# Editing a minibinder against a Flavobacterium lipoprotein

The target is a lipoprotein from Flavobacterium, possibly a single domain of it.

Target sequence: MKNGILYFTFLILFSCGNQPYELRFDKYEDLKETTNPRIKGWFPNIINSDSYDLRSDSHLNICDFVKFSYSENQSYDSIFLKNPKVTVASFQQKIKENENLKPKWFPNSEEINLNDFEIVLADGFDVARKKSTKEIFCICNPYRFPIR

Starting binder sequence: SVDRMHYAVLSLILAFYIYAKWDYGDDEEKMAYVERLLRELSRRAKDIVAAGGPDAEEQLRALYAEVAREMDKFAQ

Predicted structure:
């Protein structure tokens, strides 16, 4: 038996970043139960059991977009209270830099505003919440990752 | 390019860290090990970029493979 999964992962990652990886989980438990570390690393660990309809669109070596829904605002209130703020301008810039790769389900930069969104940095992701629709949108930000 | 490969290394380092938090976040010893390892790998990537040698991209590709091997070892 060969290490085919590891081998395929290396080949994909060493390609010139050409194929997006789209992942989708209907329920939190489906994500929680996966044993593939390459999948879990693309979904921020702030995601909790109140969450559903989770998705990731990863463009290897370039960016990772994440979206999920949740049932109750209080389930995520502490994440947005205790983590450092990210400015609307910074988040908009990140979207604009990657607009050619952005999936349709991720908001355009002009849709991000202070009235509808609160944005924090959590474990290497810029994390934006739209409380009115109970949706969270994340962009991977490895240059802001806190490991020194 | 060197910049693209540097980003790729840092992205895999982040993915490794997040995976560790998912499965071992309550294990202080394992998390301390992961953080120490990833700090060193991140420093090596930064040093390769800063040195700017003609083989920087190749060195970053080798480092990427090393991060992937460490991730697979940890997952066992």
């Amino acid at each position: 038996m060969k290490n085919g999964i590891l081998y395929f992962t290396f080949l994909i990652l060493f390609s010139c970043g050409n194929q997006p990886y789209e992942l989708r989980f209907d329920k939190y438990e489906d994500l929680k139960e996966t044993t593939n570390p390459r999948i879990k690393g693309w979904f921020p660990n702030i995601i909790n059991s109140d969450s559903y309809d989770l998705r990731s669109d990863s463009h290897l070596n370039i960016c990772d977009f994440v979206k999920f829904s949740y049932s109750e605002n209080q389930s995520y209130d502490s994440i947005f209270l205790k983590n450092p703020k990210v400015t609307v301008a910074s988040f908009q810039q990140k979207i604009k830099e990657n607009e050619n790769l952005k999936p349709k389900w991720f908001p355009n930069s002009e849709e991000i505003n202070l009235n509808d969104f609160e944005i924090v940095l959590a474990d290497g992701f810029d994390v934006a919440r739209k409380k009115s629709t109970k949706e969270i949108f994340c962009i991977c930000n490895p240059y802001r990752f806190p490991i020194r | 390019s060197v910049d693209r490969m540097h980003y790729a290394v840092l992205s895999l380092i982040l993915a490794f860290y997040i995976y560790a938090k998912w499965d071992y976040g309550d294990d202080e010893e394992k998390m301390a090990y992961v953080e120490r390892l990833l700090r060193e790998l991140s420093r090596r990537a930064k040093d390769i970029v800063a040195a700017g040698g003609p083989d920087a991209e190749e060195q970053l590709r080798a480092l990427y493979a090393e991060v992937a091997r460490e991730m697979d070892k940890f997952a066992q």

All structures and effects described here come from computation, and none is measured by experiment.

## Step 1. What does L14E do in the first helix?

Predicted affinity falls sharply. The binder's Leu14 rests against Gly124, Pro142 and Phe145 of the target. Glutamate gives up this largely nonpolar patch for a salt bridge with target Arg148, and the binder's Tyr7 also loses its contacts with target Ile62 and Pro142. The new charge pair seems a poor trade for that packing. The starting design remains the template, the best design so far, on which each new edit is made.

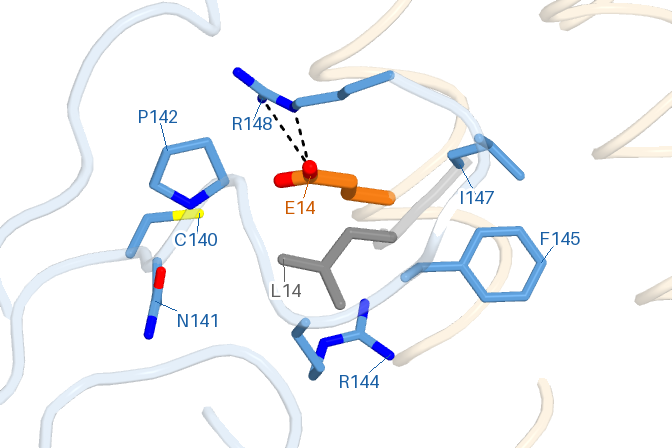
L14E beside target Pro142, Phe145 and Arg148, with the old side chain in gray, the new one in orange and target residues in blue. Throughout, dashed lines are the polar contacts of just the one model drawn; only those that persist from model to model count as bonds in the text.

## Step 2. How do L38A and A68D fare together?

The variant is a better predicted binder and becomes the template. In the binder's third helix, Ala68 only grazes target Arg38, whereas Asp68 forms a salt bridge with it and adds a hydrogen bond from its own backbone. In the second helix, binder position 38 touches target Ile147 as either leucine or alanine. The charge pairing is a plausible source of the gain, but neither edit is tested alone here.

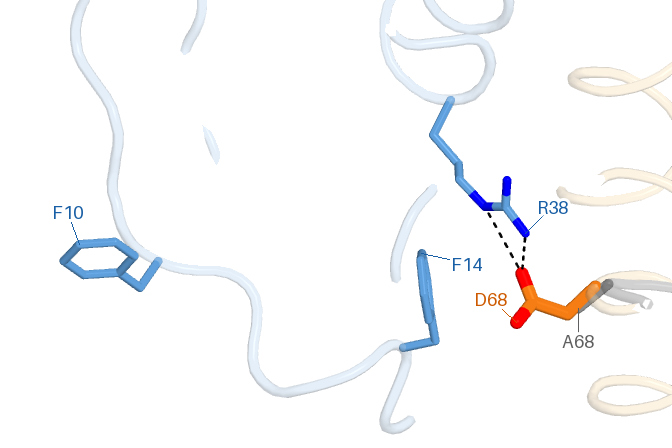
A68D with target Arg38, Phe10 and Phe14.

## Step 3. What follows from A15E?

The edit is predicted to impair binding severely and is dropped. Ala15, on the binder's first helix, sits against target Gly41, where the absence of a side chain allows a close approach. A long, charged glutamate probably has no room there, although the variant cannot be placed reliably enough to check.

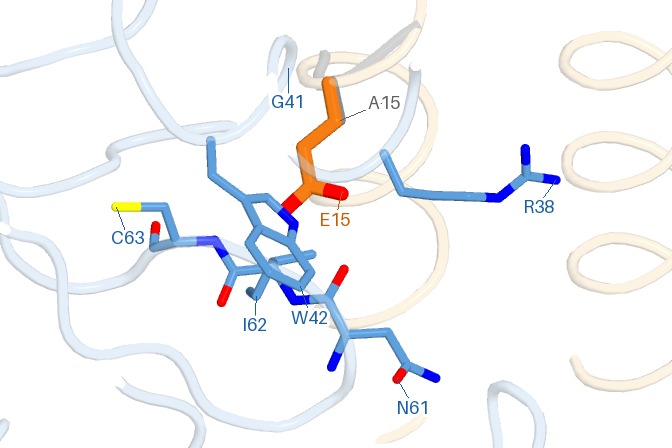
A15E overlaid on the template's pose, near target Gly41, Trp42 and Arg38.

## Step 4. How does the complex respond to S42Y?

Predicted affinity rises, and the edit joins the template. Ser42, on the binder's second helix, makes no consistent contact with the target. Tyrosine reaches across, laying its ring against target Phe145 and hydrogen bonding to the backbone of target Pro142. Its length and its combination of ring and hydroxyl appear to suit this loop. Elsewhere, binder Arg39 gains a hydrogen bond to the backbone of target Arg148, while binder Ala75 loses its packing against target Pro37.

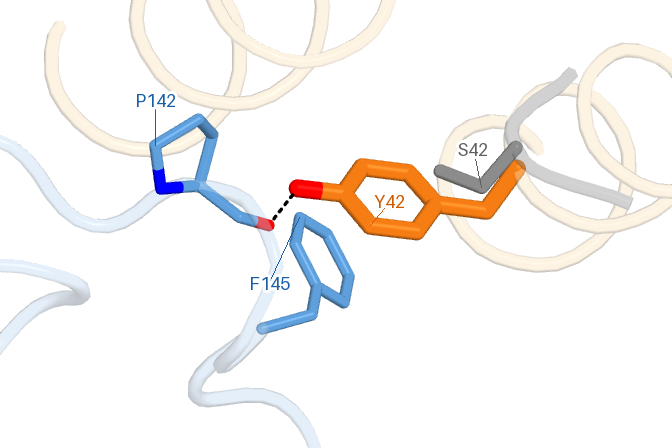
S42Y with target Pro142 and Phe145.

## Step 5. What is the effect of H6L?

The variant is a much poorer predicted binder, so the template keeps its histidine. His6 lies near the start of the binder's first helix, against target Tyr143. With leucine, no dependable binding arrangement emerges. A flat, polar ring may suit that tyrosine better than a branched aliphatic group does, but the contacts cannot establish this.

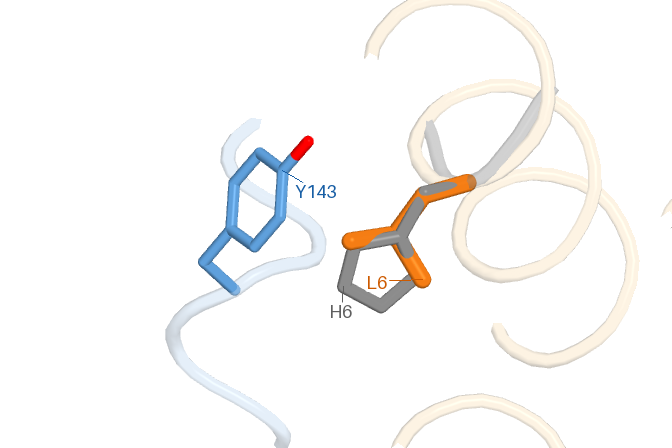
H6L superimposed on the template's pose, beside target Tyr143.

## Step 6. What happens when W22Y is paired with A38K?

The pair is predicted to destabilize the complex greatly, and neither edit is kept. The binder's Trp22 nestles among target Tyr28, Leu31, Lys32, Lys40, Pro44, Asn45 and Ile47, and hydrogen bonds to the target backbone at Lys40 and Phe43. Binder Ala38 merely brushes target Ile147.

Tyrosine would probably fill the tryptophan's pocket less well and put its hydrogen bond donor in a different place. However, the variant's position on the target is uncertain, and the new lysine may share the blame.

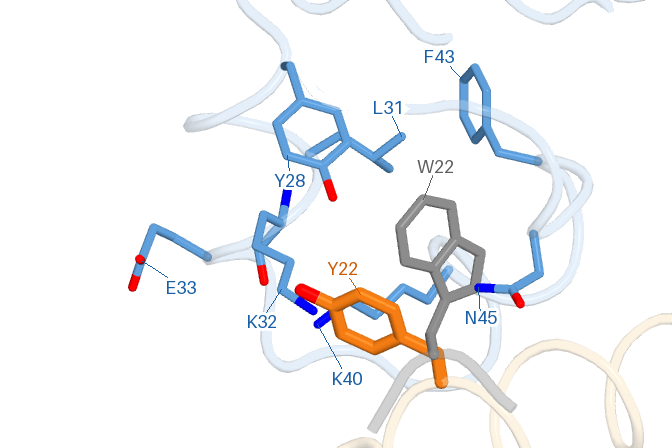
W22Y overlaid on the template's pose, among target Tyr28, Leu31, Lys32, Lys40, Phe43 and Asn45.

## Step 7. Does D3P matter to the interface?

Predicted affinity falls steeply, and Asp3 stays. This residue, at the start of the binder's first helix, has only a glancing contact with target Tyr143, yet the proline variant finds no well-defined seat on the target. So faint a contact does not explain the loss. Proline may alter the first turn of the helix, or the missing charge may matter.

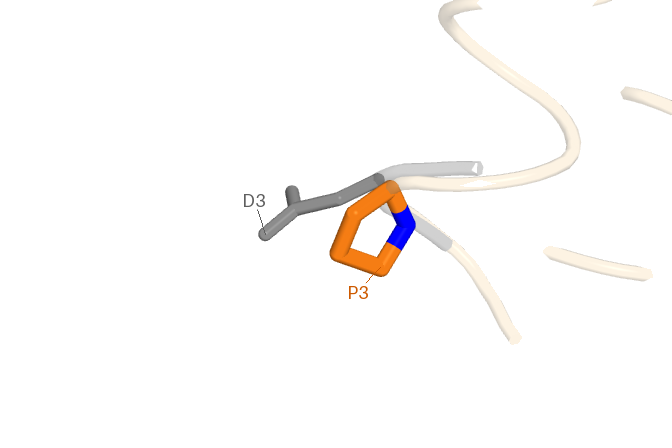
D3P laid onto the template's pose, with no target residue near enough to be drawn.

## Step 8. What do L14I and A15N do in combination?

They are predicted to impair binding, and the template is unchanged. At binder position 14, isoleucine retains target Pro142 and Phe145 but loses Gly124. At position 15, asparagine retains target Gly41 but loses Trp42. Binder Ile18 gains contact with target Asp123, while binder Arg4 parts from target Ile62.

Together with the glutamate edits at these positions, this suggests a surface that closely fits leucine and alanine. The cost cannot be divided between the two edits.

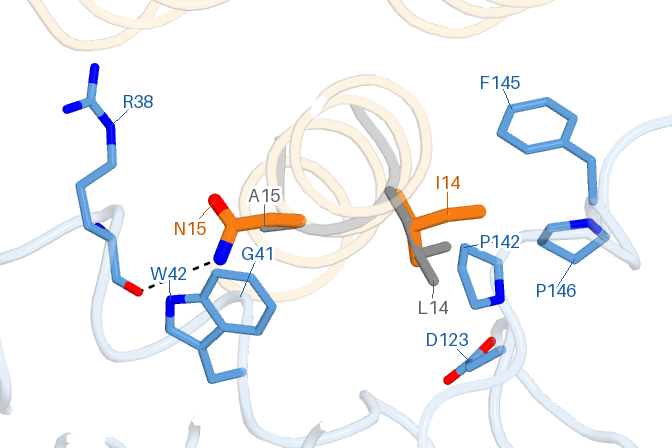
L14I and A15N with target Gly41, Trp42, Asp123, Pro142 and Phe145.

## Step 9. What comes of S11R?

The edit is predicted to stabilize the complex and is carried forward. Ser11, in the middle of the binder's first helix, scarcely reaches target Trp42, Asp64, Cys140 and Pro142. Arginine extends along Trp42, Asp64 and Cys140, forms a salt bridge with Asp64 and hydrogen bonds to the backbone of target Gly41. It appears to fill an underused space while supplying a complementary charge.

Nearby, binder Tyr7 gains a hydrogen bond to target Asp64 and binder Arg4 meets target Asn61, though binder Ile18 loses touch with target Phe125.

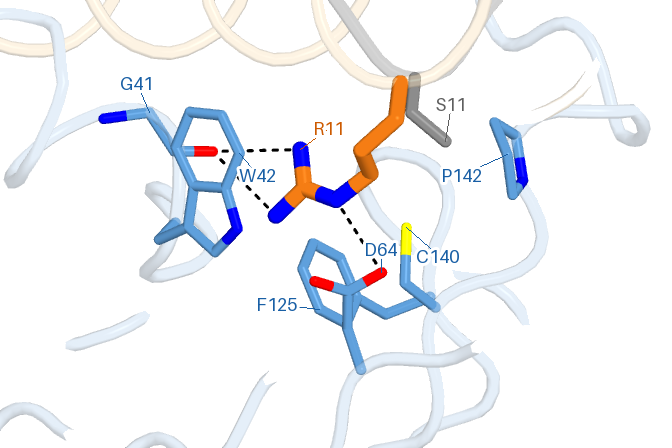
S11R among target Gly41, Trp42, Asp64 and Cys140.

## Step 10. How does the design fare with L10P and A75Q?

It is a poorer predicted binder, and both edits are discarded. Binder position 10 contacts target Pro142 and Tyr143 as either leucine or proline. However, the binder's His6 and Tyr7 stop packing against Tyr143, and His6 instead hydrogen bonds to it through its own backbone. In the third helix, Ala75 only skims target Pro37, whereas Gln75 leans on it and hydrogen bonds to the backbone of target Thr35.

Proline lacks the amide hydrogen that a helix relies on, so distortion of the first helix could outweigh glutamine's new contacts. The two effects are not separated here.

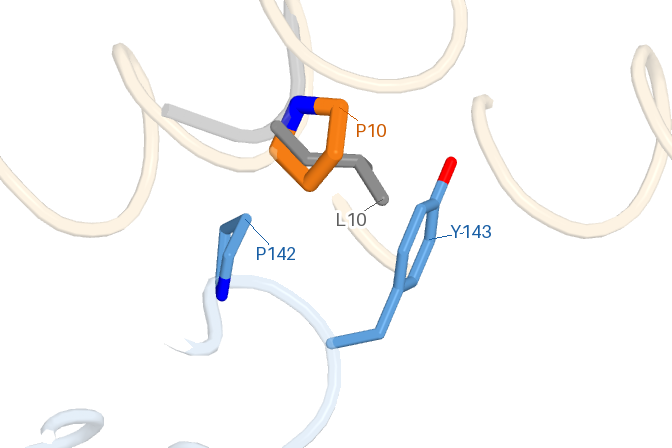
L10P with target Pro142 and Tyr143.

## Step 11. What does R11L change?

Predicted affinity falls a long way, so the template retains arginine. The binder's Arg11 pairs with target Asp64, bonds to the backbone of Gly41 and lies along Trp42 and Cys140. The leucine variant yields no trustworthy model of the complex. Leucine can supply neither the charge nor the hydrogen bond, which suggests that hydrophobic bulk alone does not satisfy this partly polar site.

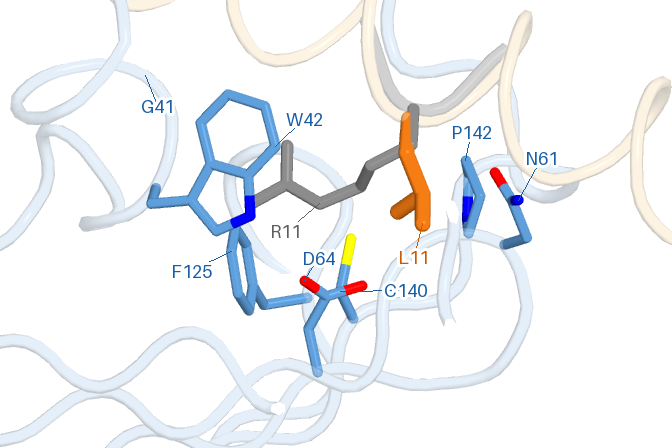
R11L superimposed on the template's pose, near target Gly41, Trp42, Asp64 and Cys140.

## Step 12. Does A8G make a difference?

Predicted affinity is essentially unchanged, and Ala8 stays. Its methyl group, on the binder's first helix, touches target Asn61, which glycine hardly reaches. Binder Arg4 also loses contact with Asn61, while binder Ile18 regains target Phe125. The methyl contact seems to contribute little.

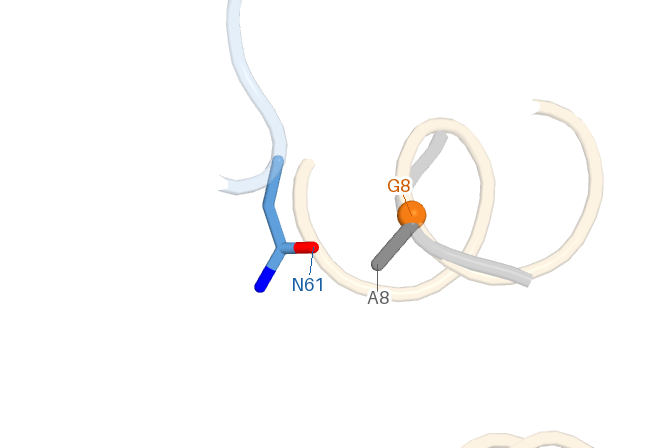
A8G beside target Asn61.

## Step 13. What is the result of D68S?

The variant is about equal by the score and does not replace the template. The binder's Asp68 holds target Arg38 through a salt bridge and a backbone hydrogen bond, while serine offers a neutral hydrogen bond to the same residue. A negative charge therefore seems dispensable here, which is a reason not to credit the gain in step 2 to the salt bridge alone.

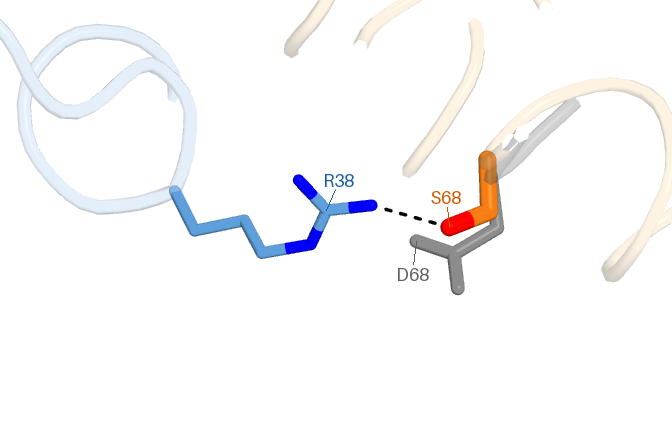
D68S beside target Arg38.

## Step 14. How does D68E compare?

It is neither a better nor a poorer predicted binder, and Asp68 remains. Glutamate preserves the salt bridge with target Arg38 but not the backbone hydrogen bond. The flexible arginine can apparently accommodate polar partners of different lengths.

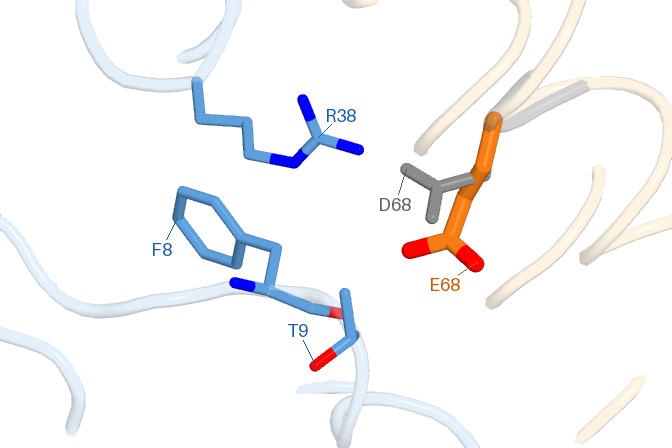
D68E with target Arg38, Phe8 and Thr9.

## Step 15. What happens with Y17F?

Predicted affinity holds roughly level, and the template keeps tyrosine. Tyr17, on the binder's first helix, lies against target Pro146 and Ile147, while phenylalanine contacts Phe145, Pro146 and Arg148. In the second helix, binder Glu35 loses target Ile147, and binder Arg39 loses both its packing and its hydrogen bond with target Arg148. The target's C-terminal loop seems to accept either arrangement.

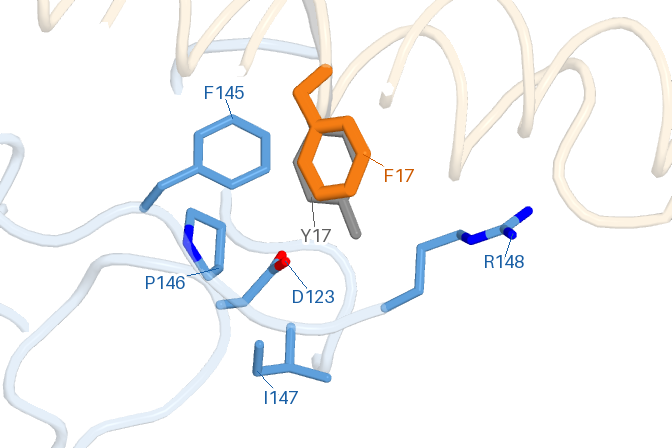
Y17F with target Phe145, Pro146, Ile147 and Arg148.

## Step 16. What does R61V do in the third helix?

The predicted stability of the complex is about the same, and the edit is not adopted. The binder's Arg61 only brushes target Ile12 and Cys16, and valine makes similarly faint contact with target Leu13. Binder Ile18 picks up target Phe125 with no evident benefit. Position 61 appears to be peripheral.

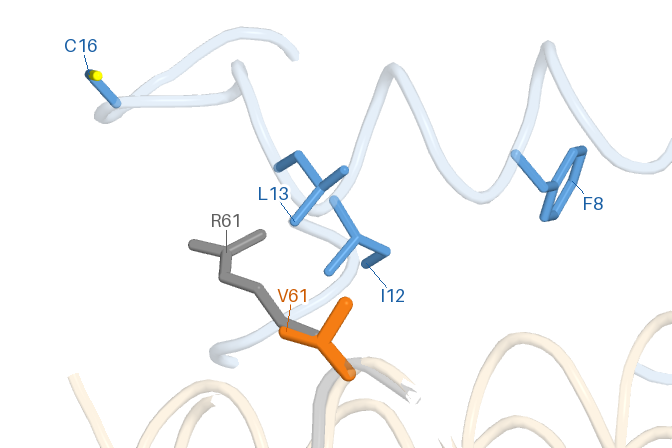
R61V near target Ile12, Leu13 and Cys16.

## Which design comes out best?

The best is the template established in step 9, which carries S11R, L38A, S42Y and A68D. It is a far better predicted binder than the starting design, and its interface is modelled with confidence.

Final binder sequence: SVDRMHYAVLRLILAFYIYAKWDYGDDEEKMAYVERLARELYRRAKDIVAAGGPDAEEQLRALYAEVDREMDKFAQ

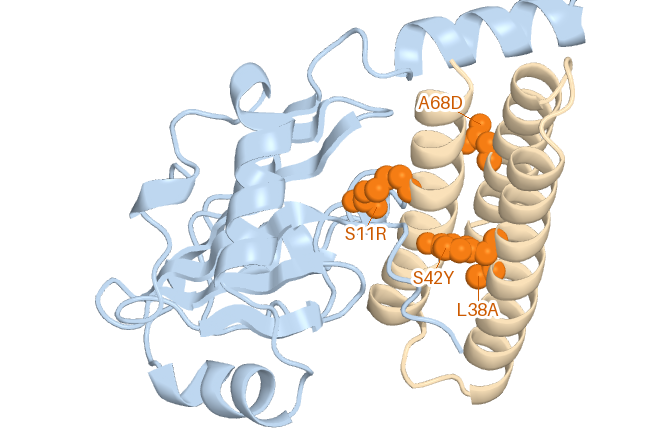
The whole final complex, with the target in pale blue, the binder in pale orange and the side chains that differ from the start as orange spheres.

## What does this target want from a binder?

The predictions favor an interface carried mainly by the binder's first helix. They prefer arginine at position 11, reaching target Asp64 and Gly41, with leucine at 14 against target Gly124 and Pro142 and a small alanine at 15 beside target Gly41 and Trp42. They also favor keeping binder His6 against target Tyr143. Binder Trp22 in its pocket and Leu10 appear worth preserving, though each is changed only alongside another edit. Binder Tyr7 makes broad contact but is never varied.

From the other helices, the predictions favor tyrosine at position 42, reaching target Pro142 and Phe145. Position 68 accepts aspartate, glutamate or serine as a polar partner for target Arg38. There is also latitude for glycine at binder position 8, phenylalanine at 17 and valine at 61.

The predictions argue against glutamate at binder positions 14 and 15, leucine at 6 and 11, and proline in the first helix. The clearest predicted gains come from replacing serines that fall short of the target with longer side chains that both pack against it and meet its polar groups.